# Designing a nanobody against VapC

The target is the tRNA(fMet)-specific endonuclease VapC from Methanobacteriaceae, possibly just one domain of it.

Target sequence: MIFIDTGFIVGLVDSNDQWHNHAASLVSKINNEKRVICNAVIIESLNTIGKRLGSEAIKQLYINLKENFIIYNENRALYDKAVSTQIKYGGKLSLADSIIIEIMKELNITKIVSFDHHFDNKEKIVRIAH

Starting nanobody: QVQLVESGGGLVQPGGSLRLSCAASGFTFANISMNWYRQVPGQGLEWVTSISNKGGTNYADSVKGRFTVSRDNPKSTVSLQMNSLKPEDTGVYYCMAIIFSANNLFHWGQGTQVTVSS

Predicted complex (target, then binder):
């Protein structure tokens, strides 16, 4: 299994995104993997794509996220752990990044496709960005 | 319905050249970035090159300086000029488009075989 963050999804979907060509080049690394996202990733992706590309893009992206990814639904116990992780790192991590870290721990996922350097040197995480 | 059809593969000697073509239909080609991938024997699927809707190109390190990607928007085609071919370039070459307006994000052609051998 591999975790997918918002930056990769937005990079794939928006052909004008600075990461579009990088995201396209990484498809082979995820093509045969069970791909995991969470509600925080869905929220961020739809908000970003909706602002850039409008309502029809929101509809299509939401359908595609449901069809092509395993969705982890974060509960309160996960939020409690994520807040503790955010505090552990002095508030330098976003809550969304802290949620992702805790999901990856719970599911024993070590790989994330992300253009976010904040995952570097965190919690046995290997970031795939190339 | 999205269709991608590769052609131009064949057998060539080391140091030779081939030109692959991908004919696209079922979407607004001029708005979509196009990609070449290859399946190398005994290895996984490998990204080769991309060309953006605005003509910007990017290449895998293993093919830089030898391969050139281009697009012809009026003809809805993307082409891959492969020069100085090596045995390690042997594989099935696929064009790919990312079109999120359908249930699938990744649309692949059937592939065309390239064989580089003496």
């Amino acid at each position: 299994m591999i975790f997918i963050d918002t930056g990769f999804i937005v990079g794939l979907v928006d052909s004008n995104d600075q990461w579009h060509n990088h995201a396209a080049s990484l498809v082979s690394k995820i093509n045969n993997e069970k791909r995991v996202i969470c509600n925080a990733v869905i929220i961020e992706s739809l908000n970003t794509i909706g602002k850039r590309l409008g309502s029809e893009a929101i509809k299509q992206l939401y359908i595609n996220l449901k069809e092509n990814f395993i969705i982890y639904n974060e509960n309160r116990a996960l939020y409690d752990k994520a807040v503790s992780t955010q505090i552990k790192y002095g508030g330098k991590l976003s809550l969304a990044d802290s949620i992702i870290i805790e999901i990856m721990k719970e599911l024993n996922i070590t790989k994330i496709v992300s253009f976010d350097h904040h995952f570097d040197n965190k919690e046995k995480i290997v970031r795939i960005a190339h | 319905q999205v269709q991608l059809v590769e052609s131009g593969g064949g057998l060539v000697q080391p140091g030779g050249s081939l030109r692959l073509s991908c004919a696209a239909s079922g979407f607004t080609f001029a708005n979509i970035s196009m990609n070449w991938y290859r399946q190398v024997p005994g290895q996984g699927l490998e990204w080769v090159t991309s060309i953006s809707n605005k003509g910007g190109t990017n290449y895998a390190d293993s093919v830089k300086g030898r391969f050139t990607v281009s697009r012809d928007n009026p003809k809805s085609t993307v082409s891959l000029q492969m020069n100085s071919l090596k045995p390690e370039d042997t594989g099935v070459y696929y064009c790919m488009a990312i079109i999120f307006s359908a249930n699938n994000l990744f649309h692949w052609g059937q592939g065309t075989q390239v064989t580089v051998s003496s």

The site is mostly helical, taking in target residues L12, V13, H20–H22, A24–S28, A57, Q60, L61, N64, E67 and N68, with S15, N16 and N31 in loops. Numbering is sequential along each chain, with no antibody scheme.

All structures and outcomes here are model predictions, not experimental findings. Each mutant is made from, and compared with, the best nanobody so far, called the working design.

## 1. N53Y+L105K

Q: In CDR2, N53 grazes target S15 and N16; in CDR3, L105 rests against target N64. How do tyrosine and lysine fare?

A: The mutant ranks far worse and has no reliable pose. Added bulk or a charge replacing leucine could be responsible.

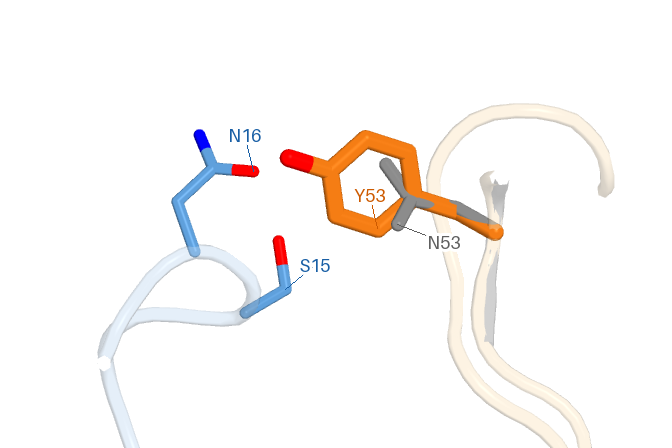
N53Y overlaid on the earlier pose near target S15 and N16, with the old side chain gray, the new one orange and target residues blue. Dashes in these pictures mark polar contacts in a single prediction; the description keeps to bonds found in a majority of the models.

## 2. F100L+N103G

Q: In CDR3, F100 contacts target V13, A57 and Q60, and its backbone hydrogen-bonds to N64. N103 brushes target N64, E67 and N68. What do smaller residues do?

A: The predicted effect is positive, and both mutations are kept. L100 loses the hydrogen bond but adds target L61 to its packing, while G103 skims N64 and E67. Leucine may fit this largely nonpolar patch better, or glycine may relax the loop.

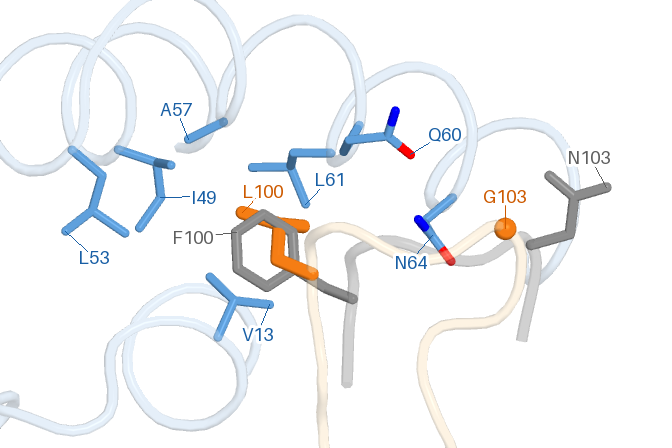
F100L+N103G near target V13, A57, Q60, L61 and N64.

## 3. S101K+L105Y

Q: CDR3's S101 hardly meets target Q60, and L105 lies against target N64. What follows when both grow?

A: The mutant is predicted to bind much worse, with no dependable pose. Either larger side chain might crowd the target helix.

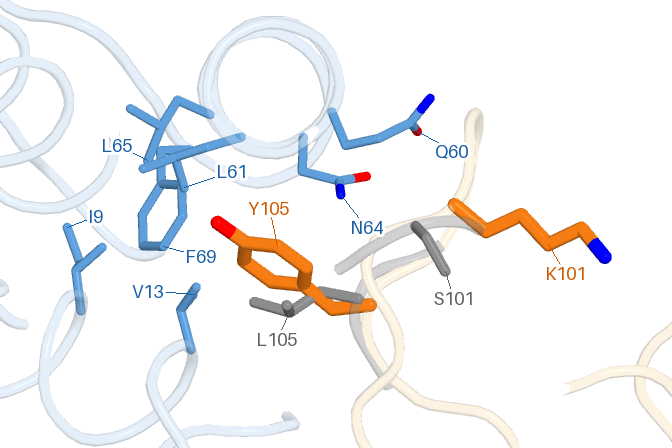
S101K+L105Y near target V13, Q60, L61 and N64.

## 4. M96A+G103N

Q: CDR3's M96 covers target V27, and G103 skims target N64 and E67. What happens with alanine and the original asparagine?

A: The mutant underperforms heavily in silico and cannot be placed with confidence. The starting design had a pose with N103, so lost hydrophobic packing at 96 is the likelier cause.

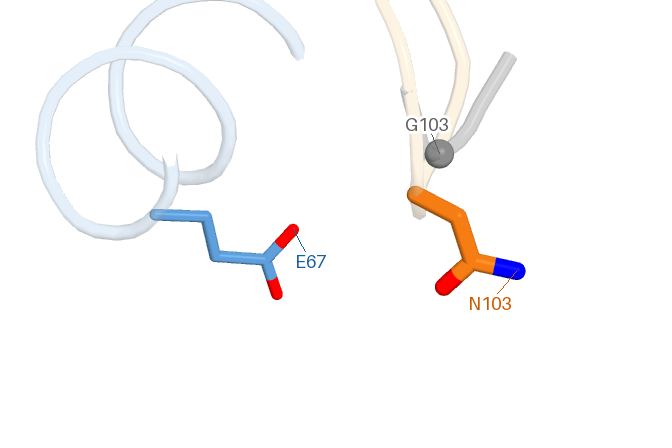
G103N beside target E67.

## 5. N31G+I98T

Q: The backbone of CDR1's N31 hydrogen-bonds to target S15, and CDR3's I98 sits against target L12 and A24. How does this pair rank?

A: It ranks worse, and its pose is uncertain. Threonine puts a hydroxyl into a nonpolar contact and glycine may loosen CDR1; either could cost stability.

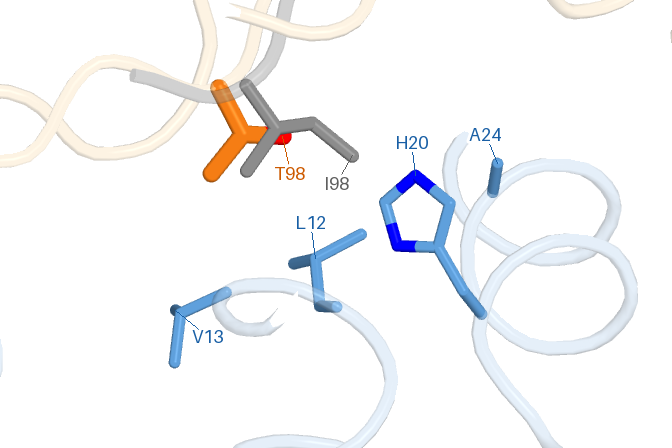
I98T among target L12, V13, H20 and A24.

## 6. S33Y+N35Y

Q: In CDR1, S33 hydrogen-bonds to and packs against target H20, while N35 grazes target A24. What do two tyrosines do?

A: They are predicted to impair binding. Y33 bonds to and leans on target S15 instead, and Y35 only brushes L12 and H20. Binder L105 gains target F69, but L100 loses L61, suggesting that the rings shift the nanobody.

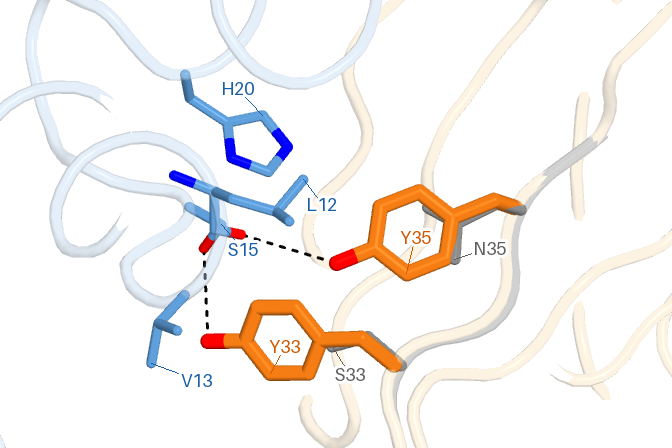
S33Y+N35Y near target L12, S15 and H20, with the old binder overlaid on the new pose.

## 7. S50D+N53R

Q: In CDR2, S50 lightly touches target N21 and A24, and N53 lightly touches target S15 and N16. What is the effect of two charges?

A: The predicted effect is strongly negative, and no credible pose emerges. These target neighbors are uncharged, so neither new residue has an obvious salt-bridge partner.

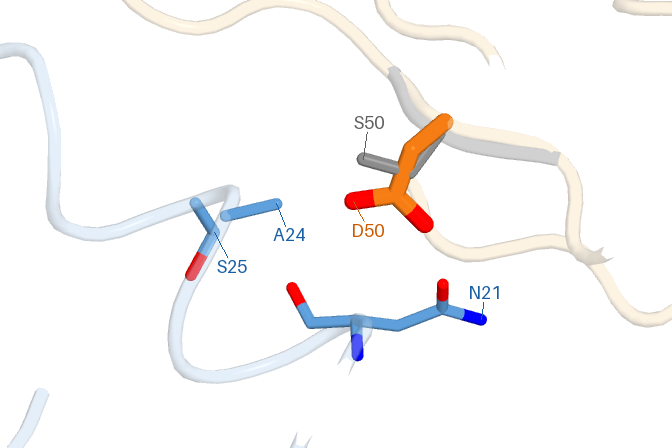
S50D overlaid on the earlier pose near target N21, A24 and S25.

## 8. L100H+A102N

Q: L100 nestles among target V13, A57, Q60 and L61, and the backbone of CDR3's A102 hydrogen-bonds to target N64. How do more polar residues fare?

A: The mutant ranks far worse, without a reliable pose. Histidine may be too polar for the patch around V13 and L61, though the pair does not isolate it.

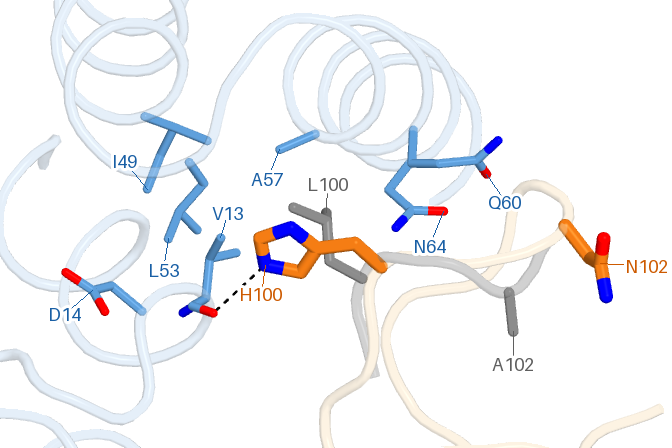
L100H+A102N near target V13, A57, Q60 and N64.

## 9. S33Y+L105F

Q: S33 hydrogen-bonds to target H20, and L105 contacts target N64. What do aromatic rings do here?

A: They are predicted to impair binding severely, leaving the pose unresolved. S33Y still gave a pose in mutant 6, so suspicion falls on F105, perhaps a poor fit despite being hydrophobic.

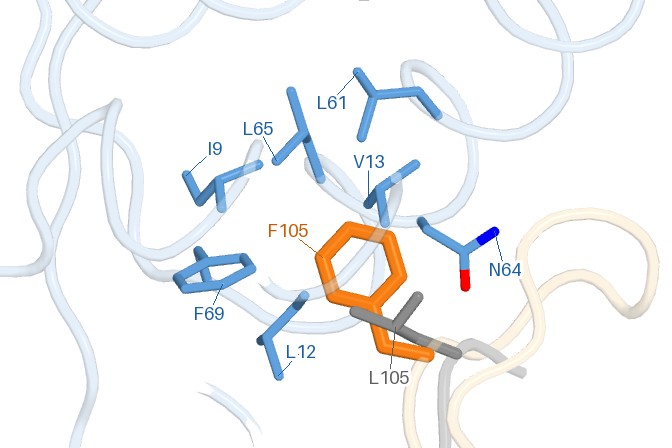
L105F near target V13, L61, N64 and F69.

## 10. S52F+L105E

Q: CDR2's S52 grazes target N21, and L105 rests on target N64. What comes of a ring and an acid?

A: The mutant underperforms badly in silico, with no trustworthy pose. Lysine, tyrosine, phenylalanine and glutamate at 105 have all accompanied large drops. That suggests leucine's size and nonpolar character both matter, although each came with a second mutation.

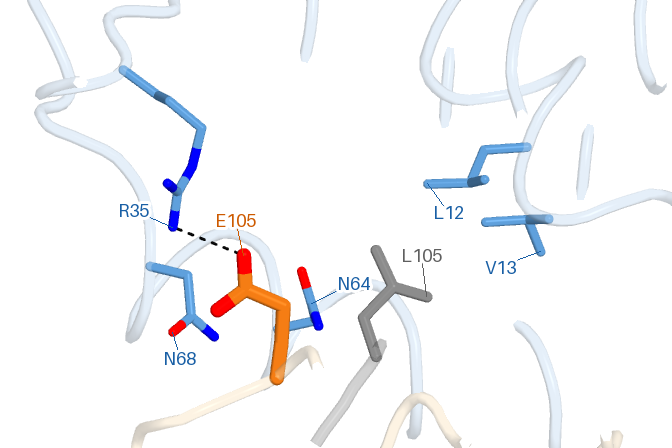
L105E near target L12, R35, N64 and N68.

## 11. S33G+A102N

Q: S33 hydrogen-bonds to target H20, and A102's backbone to target N64. How do glycine and asparagine rank?

A: The mutant ranks better and becomes the working design. Both bonds disappear: G33 just brushes target S15 and H20, and N102 brushes Q60. Framework Y37 gains a hydrogen bond to the backbone of target S28, so the nanobody may settle more favorably. Tolerance of N102 here also points to H100 as mutant 8's problem.

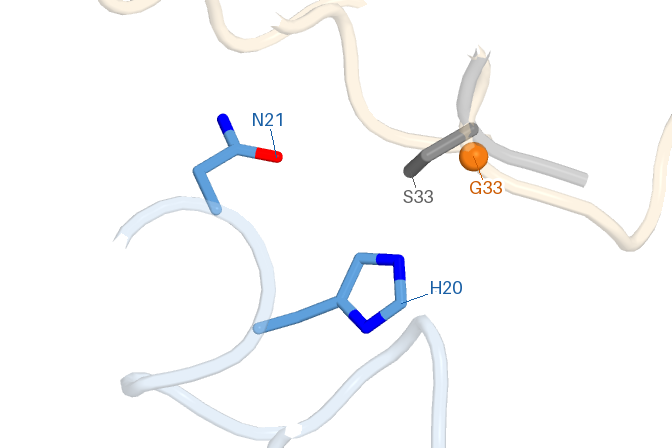
S33G near target H20 and N21.

## 12. G33P+F106I

Q: G33 skims target S15 and H20, while CDR3's F106 covers target L12, V27 and I30. What do proline and isoleucine do?

A: The mutant is predicted to bind far worse and has no convincing pose. Proline may strain the backbone, or isoleucine may cover too little of the hydrophobic surface.

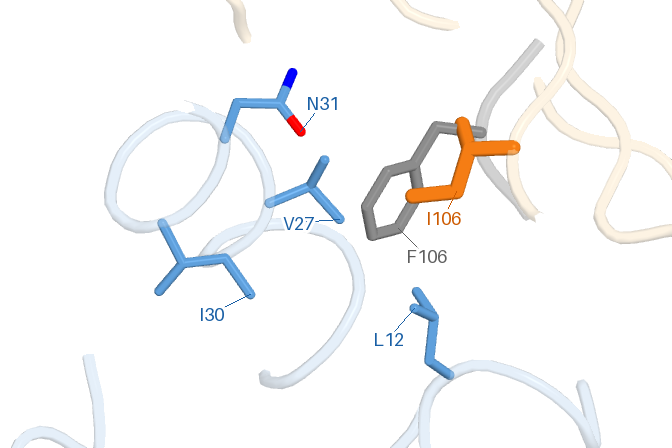
F106I near target L12, V27, I30 and N31.

## 13. N31K+S52N

Q: Binder N31 hydrogen-bonds through its backbone to target S15, and S52 grazes target S15 and N21. How do longer polar residues fare?

A: They are predicted to improve binding, and both carry forward. K31 keeps the backbone bond, and N52 adds a light touch on target H20. These small differences do not explain the gain.

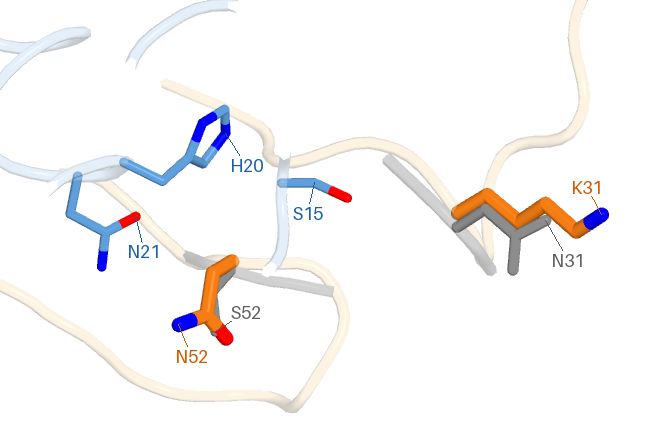
N31K+S52N near target S15, H20 and N21.

## 14. N58Y+I98L

Q: CDR2's N58 hydrogen-bonds to and lies against target N21, and I98 contacts target L12 and A24. What is the effect of tyrosine and leucine?

A: The predicted effect is negative. Y58 packs against target N21, H22 and S25 and bonds to H22, while L98 trades A24 for H20. Binder Y37 loses its bonds to the backbone of target S25 and V27, which may outweigh the new contacts.

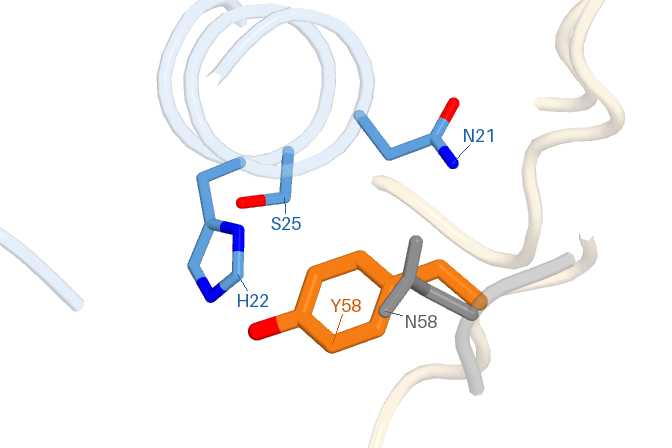
N58Y near target N21, H22 and S25.

## 15. L100R+F106G

Q: L100 now contacts target V13, Q60, L61 and N64, and F106 covers target L12 and V27. What happens with arginine and glycine?

A: The mutant ranks far worse, and its pose is unreliable. One mutation brings charge to a largely nonpolar patch and the other removes a ring, probably weakening the hydrophobic center.

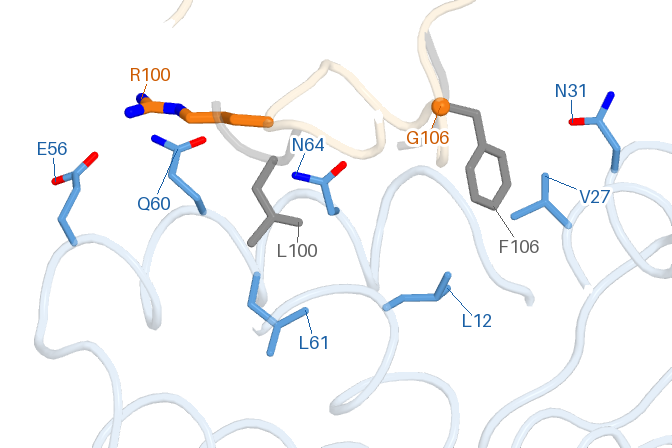
L100R+F106G overlaid on the earlier pose near target L12, V27, Q60 and L61.

## 16. G56N+N58L+L100I

Q: In CDR2, G56's backbone and N58 both hydrogen-bond to target N21. L100 contacts target V13, Q60, L61 and N64. How does this trio fare?

A: It outperforms the working design in silico and replaces it. N56 keeps the backbone bond, L58 gives up its bond but packs against target N21 and H22, and I100 trades N64 for A57. Snugger packing may help, but no single mutation can be credited.

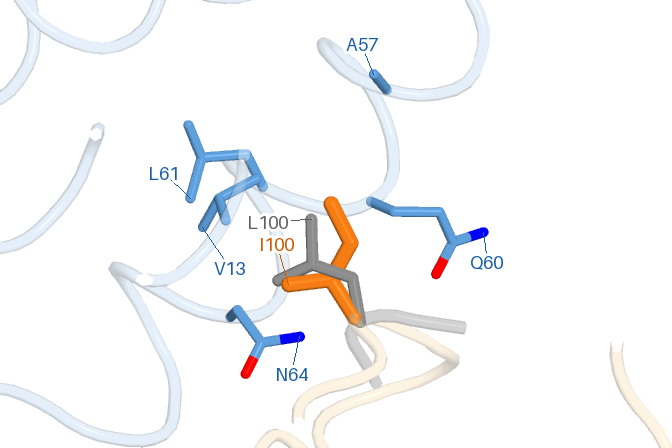
L100I among target V13, A57, Q60, L61 and N64.

## The resulting design

Mutant 16 is the overall best, ranking far better than the start, with a confidently predicted interface. It carries N31K+S33G+S52N+G56N+N58L+F100I+A102N+N103G.

Final sequence: QVQLVESGGGLVQPGGSLRLSCAASGFTFAKIGMNWYRQVPGQGLEWVTSINNKGNTLYADSVKGRFTVSRDNPKSTVSLQMNSLKPEDTGVYYCMAIIISNGNLFHWGQGTQVTVSS

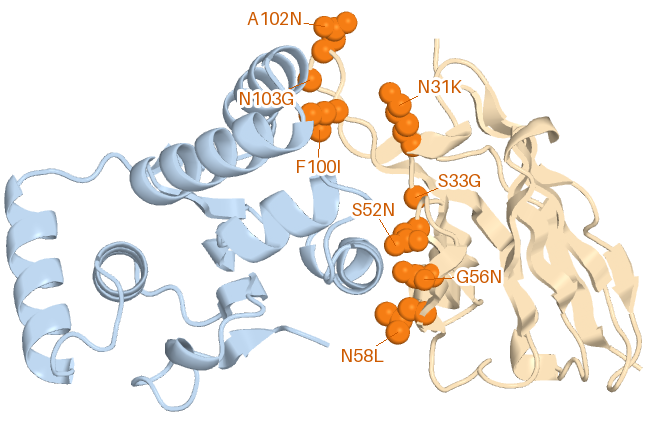
The final complex, with the target pale blue, the binder pale orange and side chains that differ from the start as orange spheres.

## What VapC wants from a binder

The predictions favor a hydrophobic CDR3: M96 on target V27, I98 on L12 and A24, F106 on L12 and V27, and isoleucine or leucine at 100 against V13, A57, Q60 and L61. They also favor keeping leucine at 105. G103 adds a backbone hydrogen bond to target N68.

The framework contributes residues that were never mutated. Y37 hydrogen-bonds to the backbone of target A24, S25, V27 and S28, and W47 lies against S25.

Along the polar edge, the predictions favor glycine at 33 and modestly sized CDR2 residues. Binder N53 bonds to target S15 and N16, and K31's backbone to S15. N52 and N56 make backbone bonds with target N21, against which S50 and L58 pack.

The predictions disfavor smaller or more polar residues at 96, 98 and 106, histidine or arginine at 100, rings or charges at 105, and tyrosine or proline at 33. Because mutations always came in groups, these preferences remain inferences.